The site on this archaeal PIN domain-containing protein posed a mixed chemical problem. Aromatic and aliphatic side chains lay among charged groups, most of them acidic, on a largely helical surface. A binder had to cover the nonpolar parts while compensating any polar group that it cut off from water.

Target sequence: MQNTQNIYIDTCFFQGYLWGKSDEKENAKDILSKIESNVRNNPEINVKIPFIVVGELINNLIRENFEQGVREEIMYKFFERLKDLKADIIPPNKCCYAKAKLLIERDRYLVEHAPTDTLIVSCALCDMDSAFLLTEDSLLLVSYSLKEIERAMREAGKRNRQLKITNEF

Starting nanobody (VHH) sequence: EVQLQESGGGLVQAGGSLRLSCAASGRIDSDFAMGWFRQAPGKEREFVAEISLGNGSTYYADSVKGRFTISRDNAKNTVYLQMNSLKPEDTAVYYCAALRLRGGHKLYWGQGTQVTVSS

A model of the two together, with the target as the first chain:
Amino acid sequence: MQNTQNIYIDTCFFQGYLWGKSDEKENAKDILSKIESNVRNNPEINVKIPFIVVGELINNLIRENFEQGVREEIMYKFFERLKDLKADIIPPNKCCYAKAKLLIERDRYLVEHAPTDTLIVSCALCDMDSAFLLTEDSLLLVSYSLKEIERAMREAGKRNRQLKITNEF
Amino acid sequence: EVQLQESGGGLVQAGGSLRLSCAASGRIDSDFAMGWFRQAPGKEREFVAEISLGNGSTYYADSVKGRFTISRDNAKNTVYLQMNSLKPEDTAVYYCAALRLRGGHKLYWGQGTQVTVSS
Repeated sequence: MQNTQNIYIDTCFFQGYLWGKSDEKENAKDILSKIESNVRNNPEINVKIPFIVVGELINNLIRENFEQGVREEIMYKFFERLKDLKADIIPPNKCCYAKAKLLIERDRYLVEHAPTDTLIVSCALCDMDSAFLLTEDSLLLVSYSLKEIERAMREAGKRNRQLKITNEF
Repeated sequence: EVQLQESGGGLVQAGGSLRLSCAASGRIDSDFAMGWFRQAPGKEREFVAEISLGNGSTYYADSVKGRFTISRDNAKNTVYLQMNSLKPEDTAVYYCAALRLRGGHKLYWGQGTQVTVSS
């Protein structure tokens, strides 16, 4: 039995924490604090951040209409938060591309509206020890095809645990 | 807070037509797309058609392209699905959906309306 639990966090929680509106910011702060506490107290629990999340966050930050200096402050806070989480920023691999291709075939609506999220979830699927993908994206939360792909991977021995795609922790 | 109410479902013979309507209320604007999904018994819910409330762009599943037409009445926040040349395979519960495109995806669902196409 594998004890390793990897927690994947998508872009929306970091955006909420960094420049979200009041309710969004408070929810993101609460969830990230719970994750940090779990990582600190349990060496089997790790935070993984697909590099695509970093790219999406930067793109969204640039598109926001902030005063001079604010974007740099936000990026500083982001990387300081990653340090607090002991987060590992990970690149995609061949499995990630294969799962993204499969999602294009099985859930075209998800891919059409959330191509970046398709890549993010593909990375989480390909980590045998991923336990959570935290997201507020309704398209990820409701995708039946995604749940069936995850189950098929577990049944084929390509996953050590069930991946929970959720907006709660 | 977006509420969606479908209407227009029913029983129709193969080759016939139906028009579904979906009225939206609440905080819906040009940052949304509206459309239709369907779910046949024992199958997963699948995308049918959508229209952007911003620029009016339409998008269709391959299985309905050329037979179904999605349209909108901007004055009433109402979206229509004109379904022509209906086949028994189109039998399903049809759900209106609204997708917020900006500020994180949020997907809202109607209650569904039954469409039954008899041979």

All structures and outcomes described here were predictions, with no measured affinities behind them. Residues are numbered sequentially along each chain, not by an antibody scheme. A script chose the mutations and applied them to the incumbent, the best design up to that point.

In the starting model, binder framework residues Phe37 and Phe47 lay against target Tyr109. Glu50 in the second binding loop (CDR2) hydrogen-bonded to target Tyr109 and His113, while Leu99, His105 and Leu107 of the third loop (CDR3) covered the region around target His113, Ser138 and Leu139. Binder Glu44 touched target Tyr144, and binder Asp62 formed a salt bridge with target Arg108.

## Design 1: Tyr59→Trp

The predicted effect of Tyr59→Trp in CDR2 was positive, and this design became the incumbent. Tyrosine had rested only against target Glu112, whereas tryptophan also reached Arg108 and Tyr109. The larger indole ring probably helped by covering more of the target's tyrosine and the nonpolar stems of its charged neighbours.

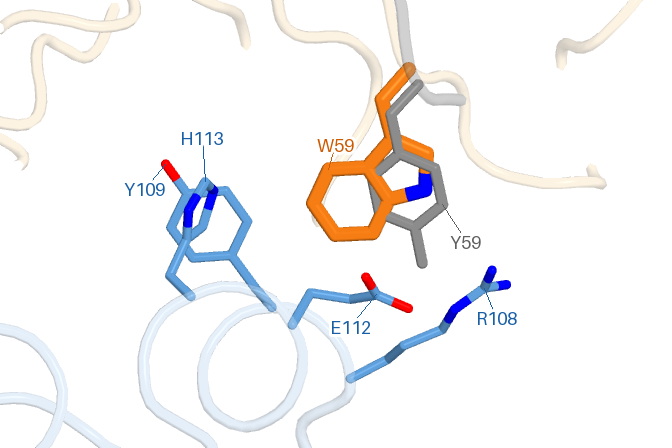
Tyr59→Trp beside target Arg108, Tyr109, Glu112 and His113, with the old side chain in gray, the new one in orange and target residues in blue. Only one of the repeated predictions is pictured each time, with dashes for its possible hydrogen bonds; the text follows the consensus of the predictions, so the two can differ.

## Design 2: Leu107→Phe

Leu107→Phe in CDR3 was disfavored by the calculation and was not kept. Leucine had hydrogen-bonded to target Ser138 through its backbone. Phenylalanine preserved that bond and added packing against target Tyr109, Ser138, Leu139 and Val142. The contacts therefore did not explain the loss, and touching more of the target was no guarantee of a better design.

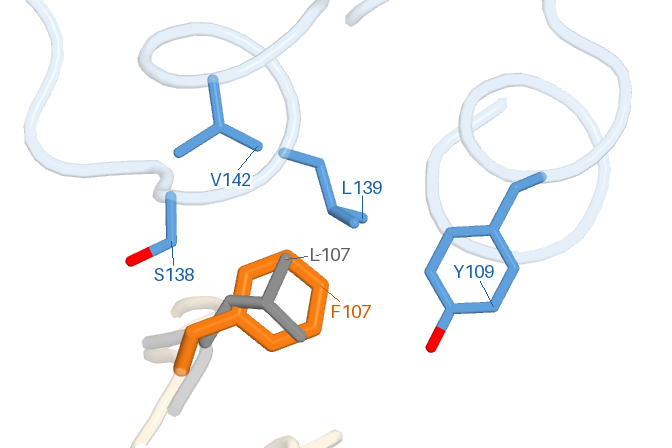
Leu107→Phe with target Tyr109, Ser138, Leu139 and Val142.

## Design 3: His105→Arg

With His105→Arg in CDR3, predicted binding was weaker, so histidine stayed. Arginine formed salt bridges with target Asp117 and Asp137 and retained the backbone bonds to Ser138. However, it gave up histidine's hydrogen bonds to target Asp137 and the His113 backbone, along with its packing on Leu139. The compact imidazole apparently fitted this spot in a way that charge pairing could not replace.

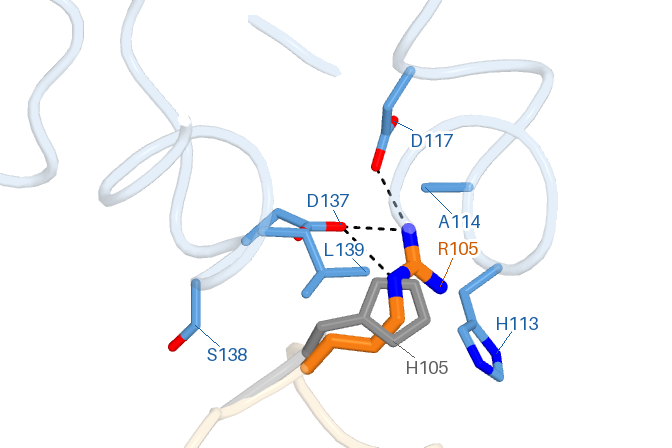
His105→Arg among target His113, Ala114, Asp117, Asp137, Ser138 and Leu139.

## Design 4: Leu101→Gly + Leu107→Val

The CDR3 pair Leu101→Gly + Leu107→Val made the nanobody far less likely to bind, by the model, and was discarded. Leu101 had only grazed target His113, and Leu107 had supplied its backbone bond to target Ser138. The variant could not be placed reliably on the target. Shrinking both leucines may have loosened the loop, but their separate shares were unresolved.

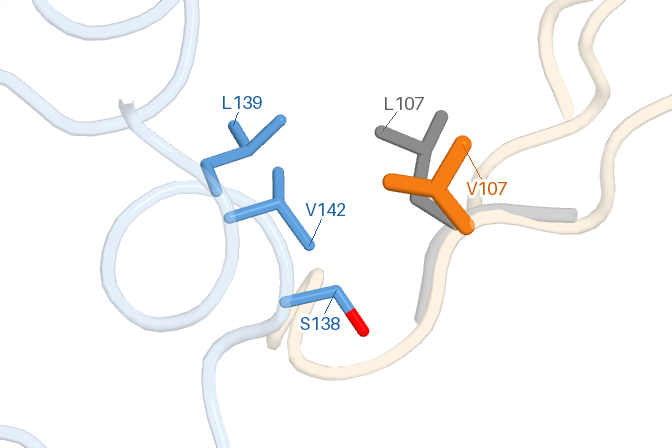
Leu107→Val near target Ser138, Leu139 and Val142, with the variant laid onto the earlier design's pose.

## Design 5: Leu99→Ala

Leu99→Ala in CDR3 had a strongly negative predicted effect, and the incumbent stood. Leucine had nestled against target Tyr109, His113 and Leu139, and with alanine no dependable binding geometry emerged. A methyl group was presumably too short to fill this central, largely nonpolar space.

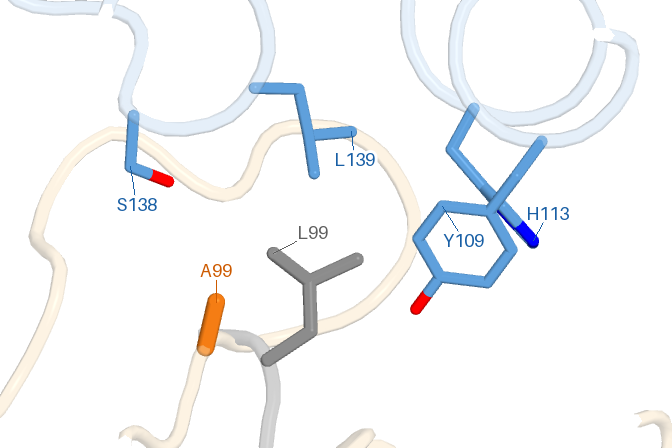
Leu99→Ala with target Tyr109, His113, Ser138 and Leu139.

## Design 6: Leu101→Ala

On its own, Leu101→Ala was expected to hurt binding severely and was rejected. The model found no convincing arrangement for the complex. Leucine's glancing contact with target His113 hardly accounted for so large a loss, which suggested that its bulk supported the shape of CDR3 itself.

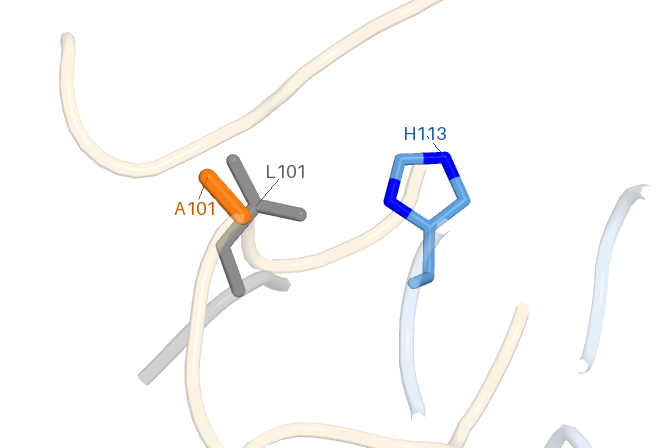
Leu101→Ala near target His113, with the variant superimposed on the earlier design's pose.

## Design 7: Lys106→Ser + Leu107→Tyr

Lys106→Ser + Leu107→Tyr gave much weaker predicted binding, and neither mutation was kept. In CDR3, Lys106 had only brushed target Ser138, the residue to which the Leu107 backbone bonded. No trustworthy pose was available for the variant. An aromatic ring at binder position 107 may again have been unwelcome, although the loss of lysine could also have contributed.

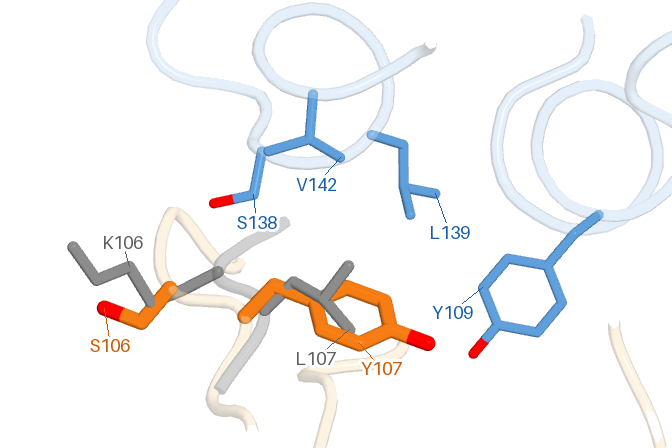
Lys106→Ser + Leu107→Tyr overlaid on the earlier design's pose, with target Tyr109, Ser138, Leu139 and Val142.

## Design 8: Trp59→Tyr + Leu107→Phe

The combination Trp59→Tyr + Leu107→Phe was heavily disfavored by the calculation, leaving the incumbent unchanged. It removed the indole that had covered target Arg108, Tyr109 and Glu112, and the resulting complex was too uncertain to interpret. Tyr59 and Phe107 had each been the poorer choice in Designs 1 and 2, so their costs plausibly accumulated.

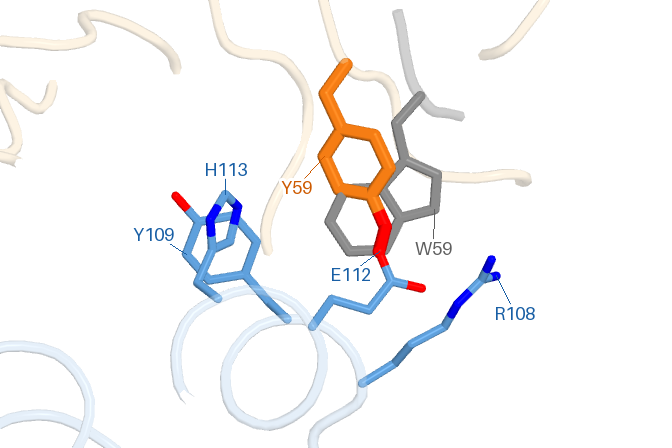
Trp59→Tyr with target Arg108, Tyr109, Glu112 and His113.

## Design 9: Gly103→Asn + Leu107→Ile

For Gly103→Asn + Leu107→Ile in CDR3, the predicted effect was sharply negative, and the design was dropped. Gly103 had made no lasting target contact, Leu107 had bonded to target Ser138, and the variant had no well-defined pose. Either the loss of glycine's flexibility or isoleucine's branching close to the backbone could have disturbed the loop.

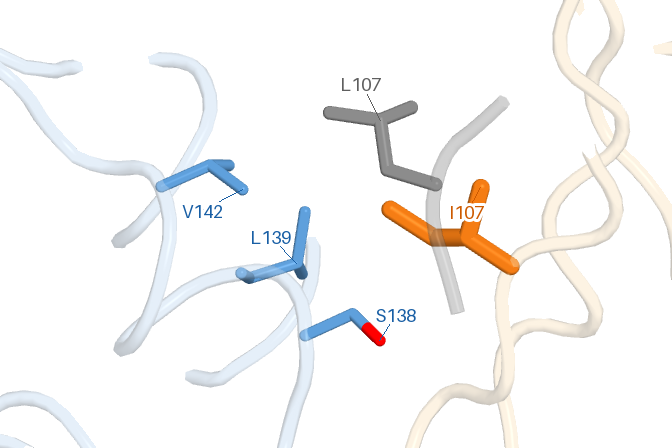
Leu107→Ile beside target Ser138, Leu139 and Val142.

## Design 10: Leu101→Met

Leu101→Met left predicted binding about the same, and leucine was retained. Methionine made no persistent target contact, lacking even leucine's faint touch on target His113. Its acceptance where alanine had fared badly supported the inference that this position needed a sizeable nonpolar side chain for the binder's own structure.

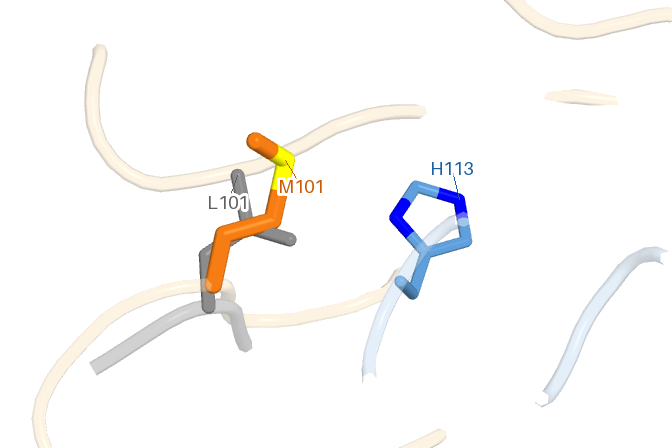
Leu101→Met near target His113.

## Design 11: Gly104→Pro

Gly104→Pro in CDR3 was favored by the calculation and joined Trp59 in the incumbent. Glycine had had no stable partner, but proline sat against target Cys12 and Glu136. The adjacent binder residue, His105, also gained a backbone hydrogen bond to target Asp137. The proline ring likely supplied packing surface while holding the backbone in a useful shape.

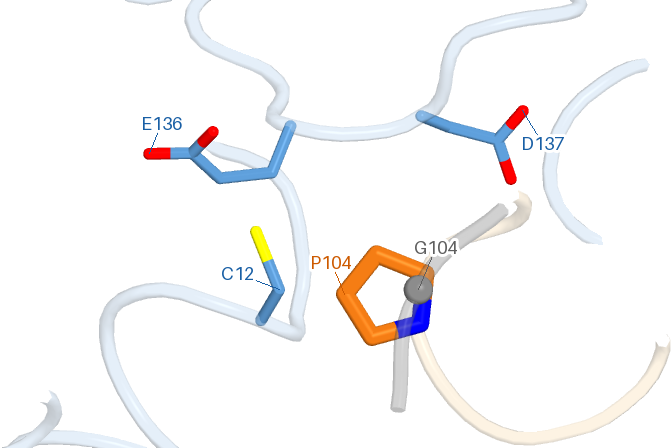
Gly104→Pro with target Cys12, Glu136 and Asp137.

## Design 12: Glu50→Lys

After the CDR2 charge reversal Glu50→Lys, the nanobody was much less likely to bind, by the model, so glutamate remained. Glu50 had hydrogen-bonded to target Tyr109 and His113 and leaned on Tyr109, whereas the lysine variant yielded no credible pose. Lysine's ammonium group cannot accept hydrogen bonds, which probably mattered more here than the overall acidity of the site.

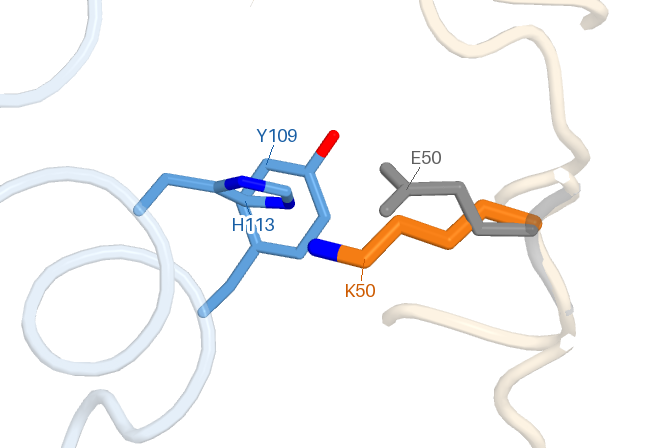
Glu50→Lys near target Tyr109 and His113, with the variant laid onto the earlier design's pose.

## Design 13: Ser52→Asn + Gly103→Lys

Together, Ser52→Asn + Gly103→Lys were expected to help, and both were carried forward. Position 52 in CDR2 made no consistent target contact before or after. In CDR3, where glycine had reached nothing, Lys103 lay along target Glu56 and formed salt bridges with Glu56 and Asp117. This pairing with acidic groups was the likelier source of the gain, although neither mutation was tested alone.

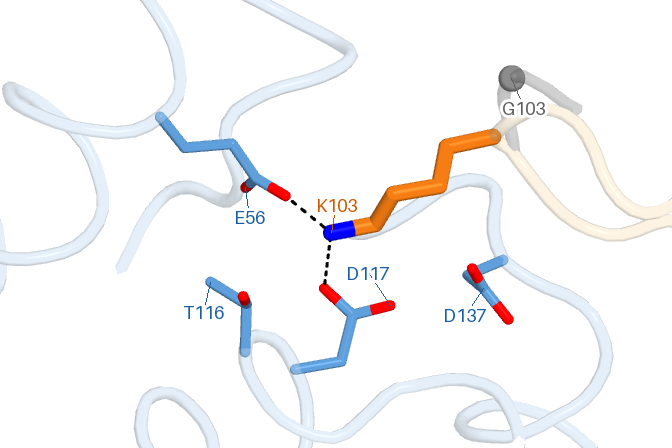
Gly103→Lys with target Glu56, Thr116, Asp117 and Asp137.

## Design 14: Trp59→Tyr + Lys103→Arg

With Trp59→Tyr + Lys103→Arg, predicted binding was far weaker, and the incumbent was kept. Tyrosine again touched only target Glu112, leaving Arg108 and Tyr109. Arginine lost lysine's packing on target Glu56 but formed salt bridges with Asp10, Glu56, Asp117 and Asp137. The wider charge network did not rescue the design. Design 1 implicated the loss of tryptophan, while arginine's own effect remained unknown.

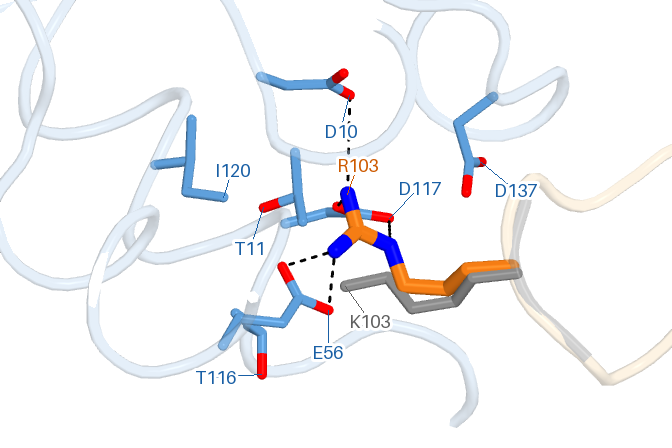
Lys103→Arg among target residues including Asp10, Glu56, Asp117 and Asp137.

## Design 15: Glu50→Tyr + His105→Phe

Glu50→Tyr + His105→Phe was expected to hurt greatly and was set aside. The model could not settle on a placement for this variant. Glu50 had hydrogen-bonded to target Tyr109 and His113, and the His105 side chain to target Asp137 and the His113 backbone. Phenylalanine cannot make such bonds, and tyrosine is a bulky substitute for a carboxylate, so either mutation could have been responsible.

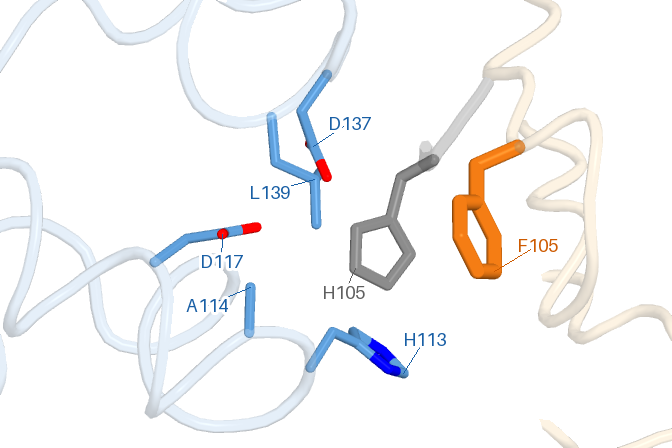
His105→Phe overlaid on the earlier design's pose, with target His113, Ala114, Asp117, Asp137 and Leu139.

## Design 16: Pro104→Ile

The predicted effect of Pro104→Ile was negative, so proline stayed. Isoleucine still touched target Cys12 and Glu136 but not Asp137, which proline reached in the incumbent. Binder Lys103 also lost its salt bridges to target Glu56 and Asp117, and binder His105 its backbone bond to Asp137. These losses on both sides suggested that proline had been positioning its neighbours.

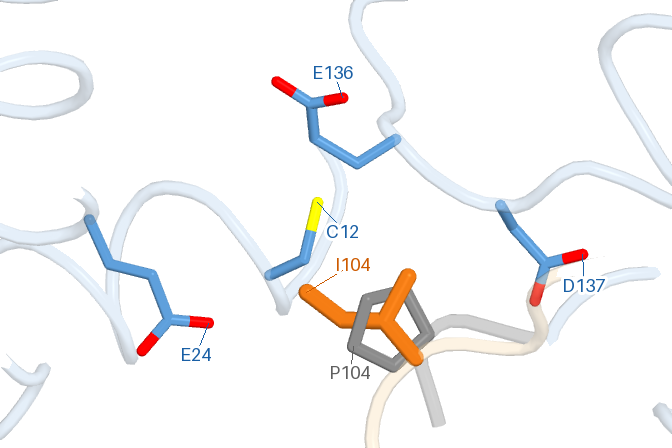
Pro104→Ile with target Cys12, Glu24, Glu136 and Asp137.

## The final design and the target's preferences

The best design overall was Design 13, which carried Ser52→Asn + Tyr59→Trp + Gly103→Lys + Gly104→Pro. Its predicted binding was far stronger than that of the starting nanobody, and its interface was modelled with confidence.

Final sequence: EVQLQESGGGLVQAGGSLRLSCAASGRIDSDFAMGWFRQAPGKEREFVAEINLGNGSTWYADSVKGRFTISRDNAKNTVYLQMNSLKPEDTAVYYCAALRLRKPHKLYWGQGTQVTVSS

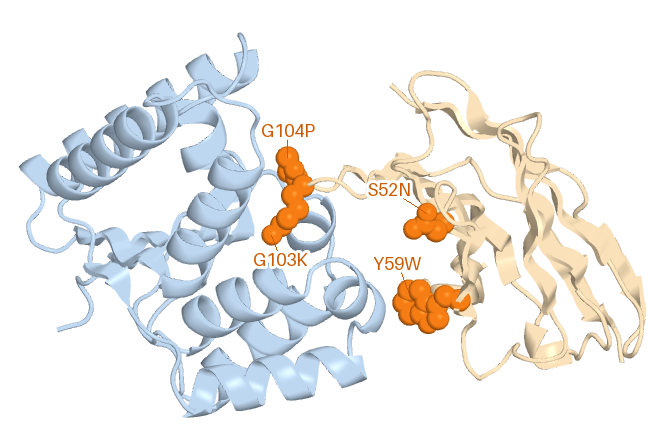
The whole final complex, with the target in pale blue, the binder in pale orange and side chains that differ from the start as orange spheres.

The predictions favored a binder that surrounded target Tyr109 with nonpolar side chains: Phe37, Phe47, Leu99 and a broad indole at position 59. Within that cluster, they favored a hydrogen-bond acceptor, Glu50, facing target Tyr109 and His113. Across the acidic part of the site, the preferred CDR3 had a rigid Pro104 against target Cys12, Glu136 and Asp137, and His105 bonded to target His113, Asp137 and Ser138. A positive Lys103 reaching target Glu56 and Asp117 also appeared useful, though it arrived together with Asn52.

The calculations also favored leucine at binder position 107 and leucine or methionine at 101, despite their sparse target contacts. They argued against shortening Leu99 or Leu101, reversing the charge of Glu50, placing an aromatic ring at 107, or trading the hydrogen bonds of His105 for salt bridges.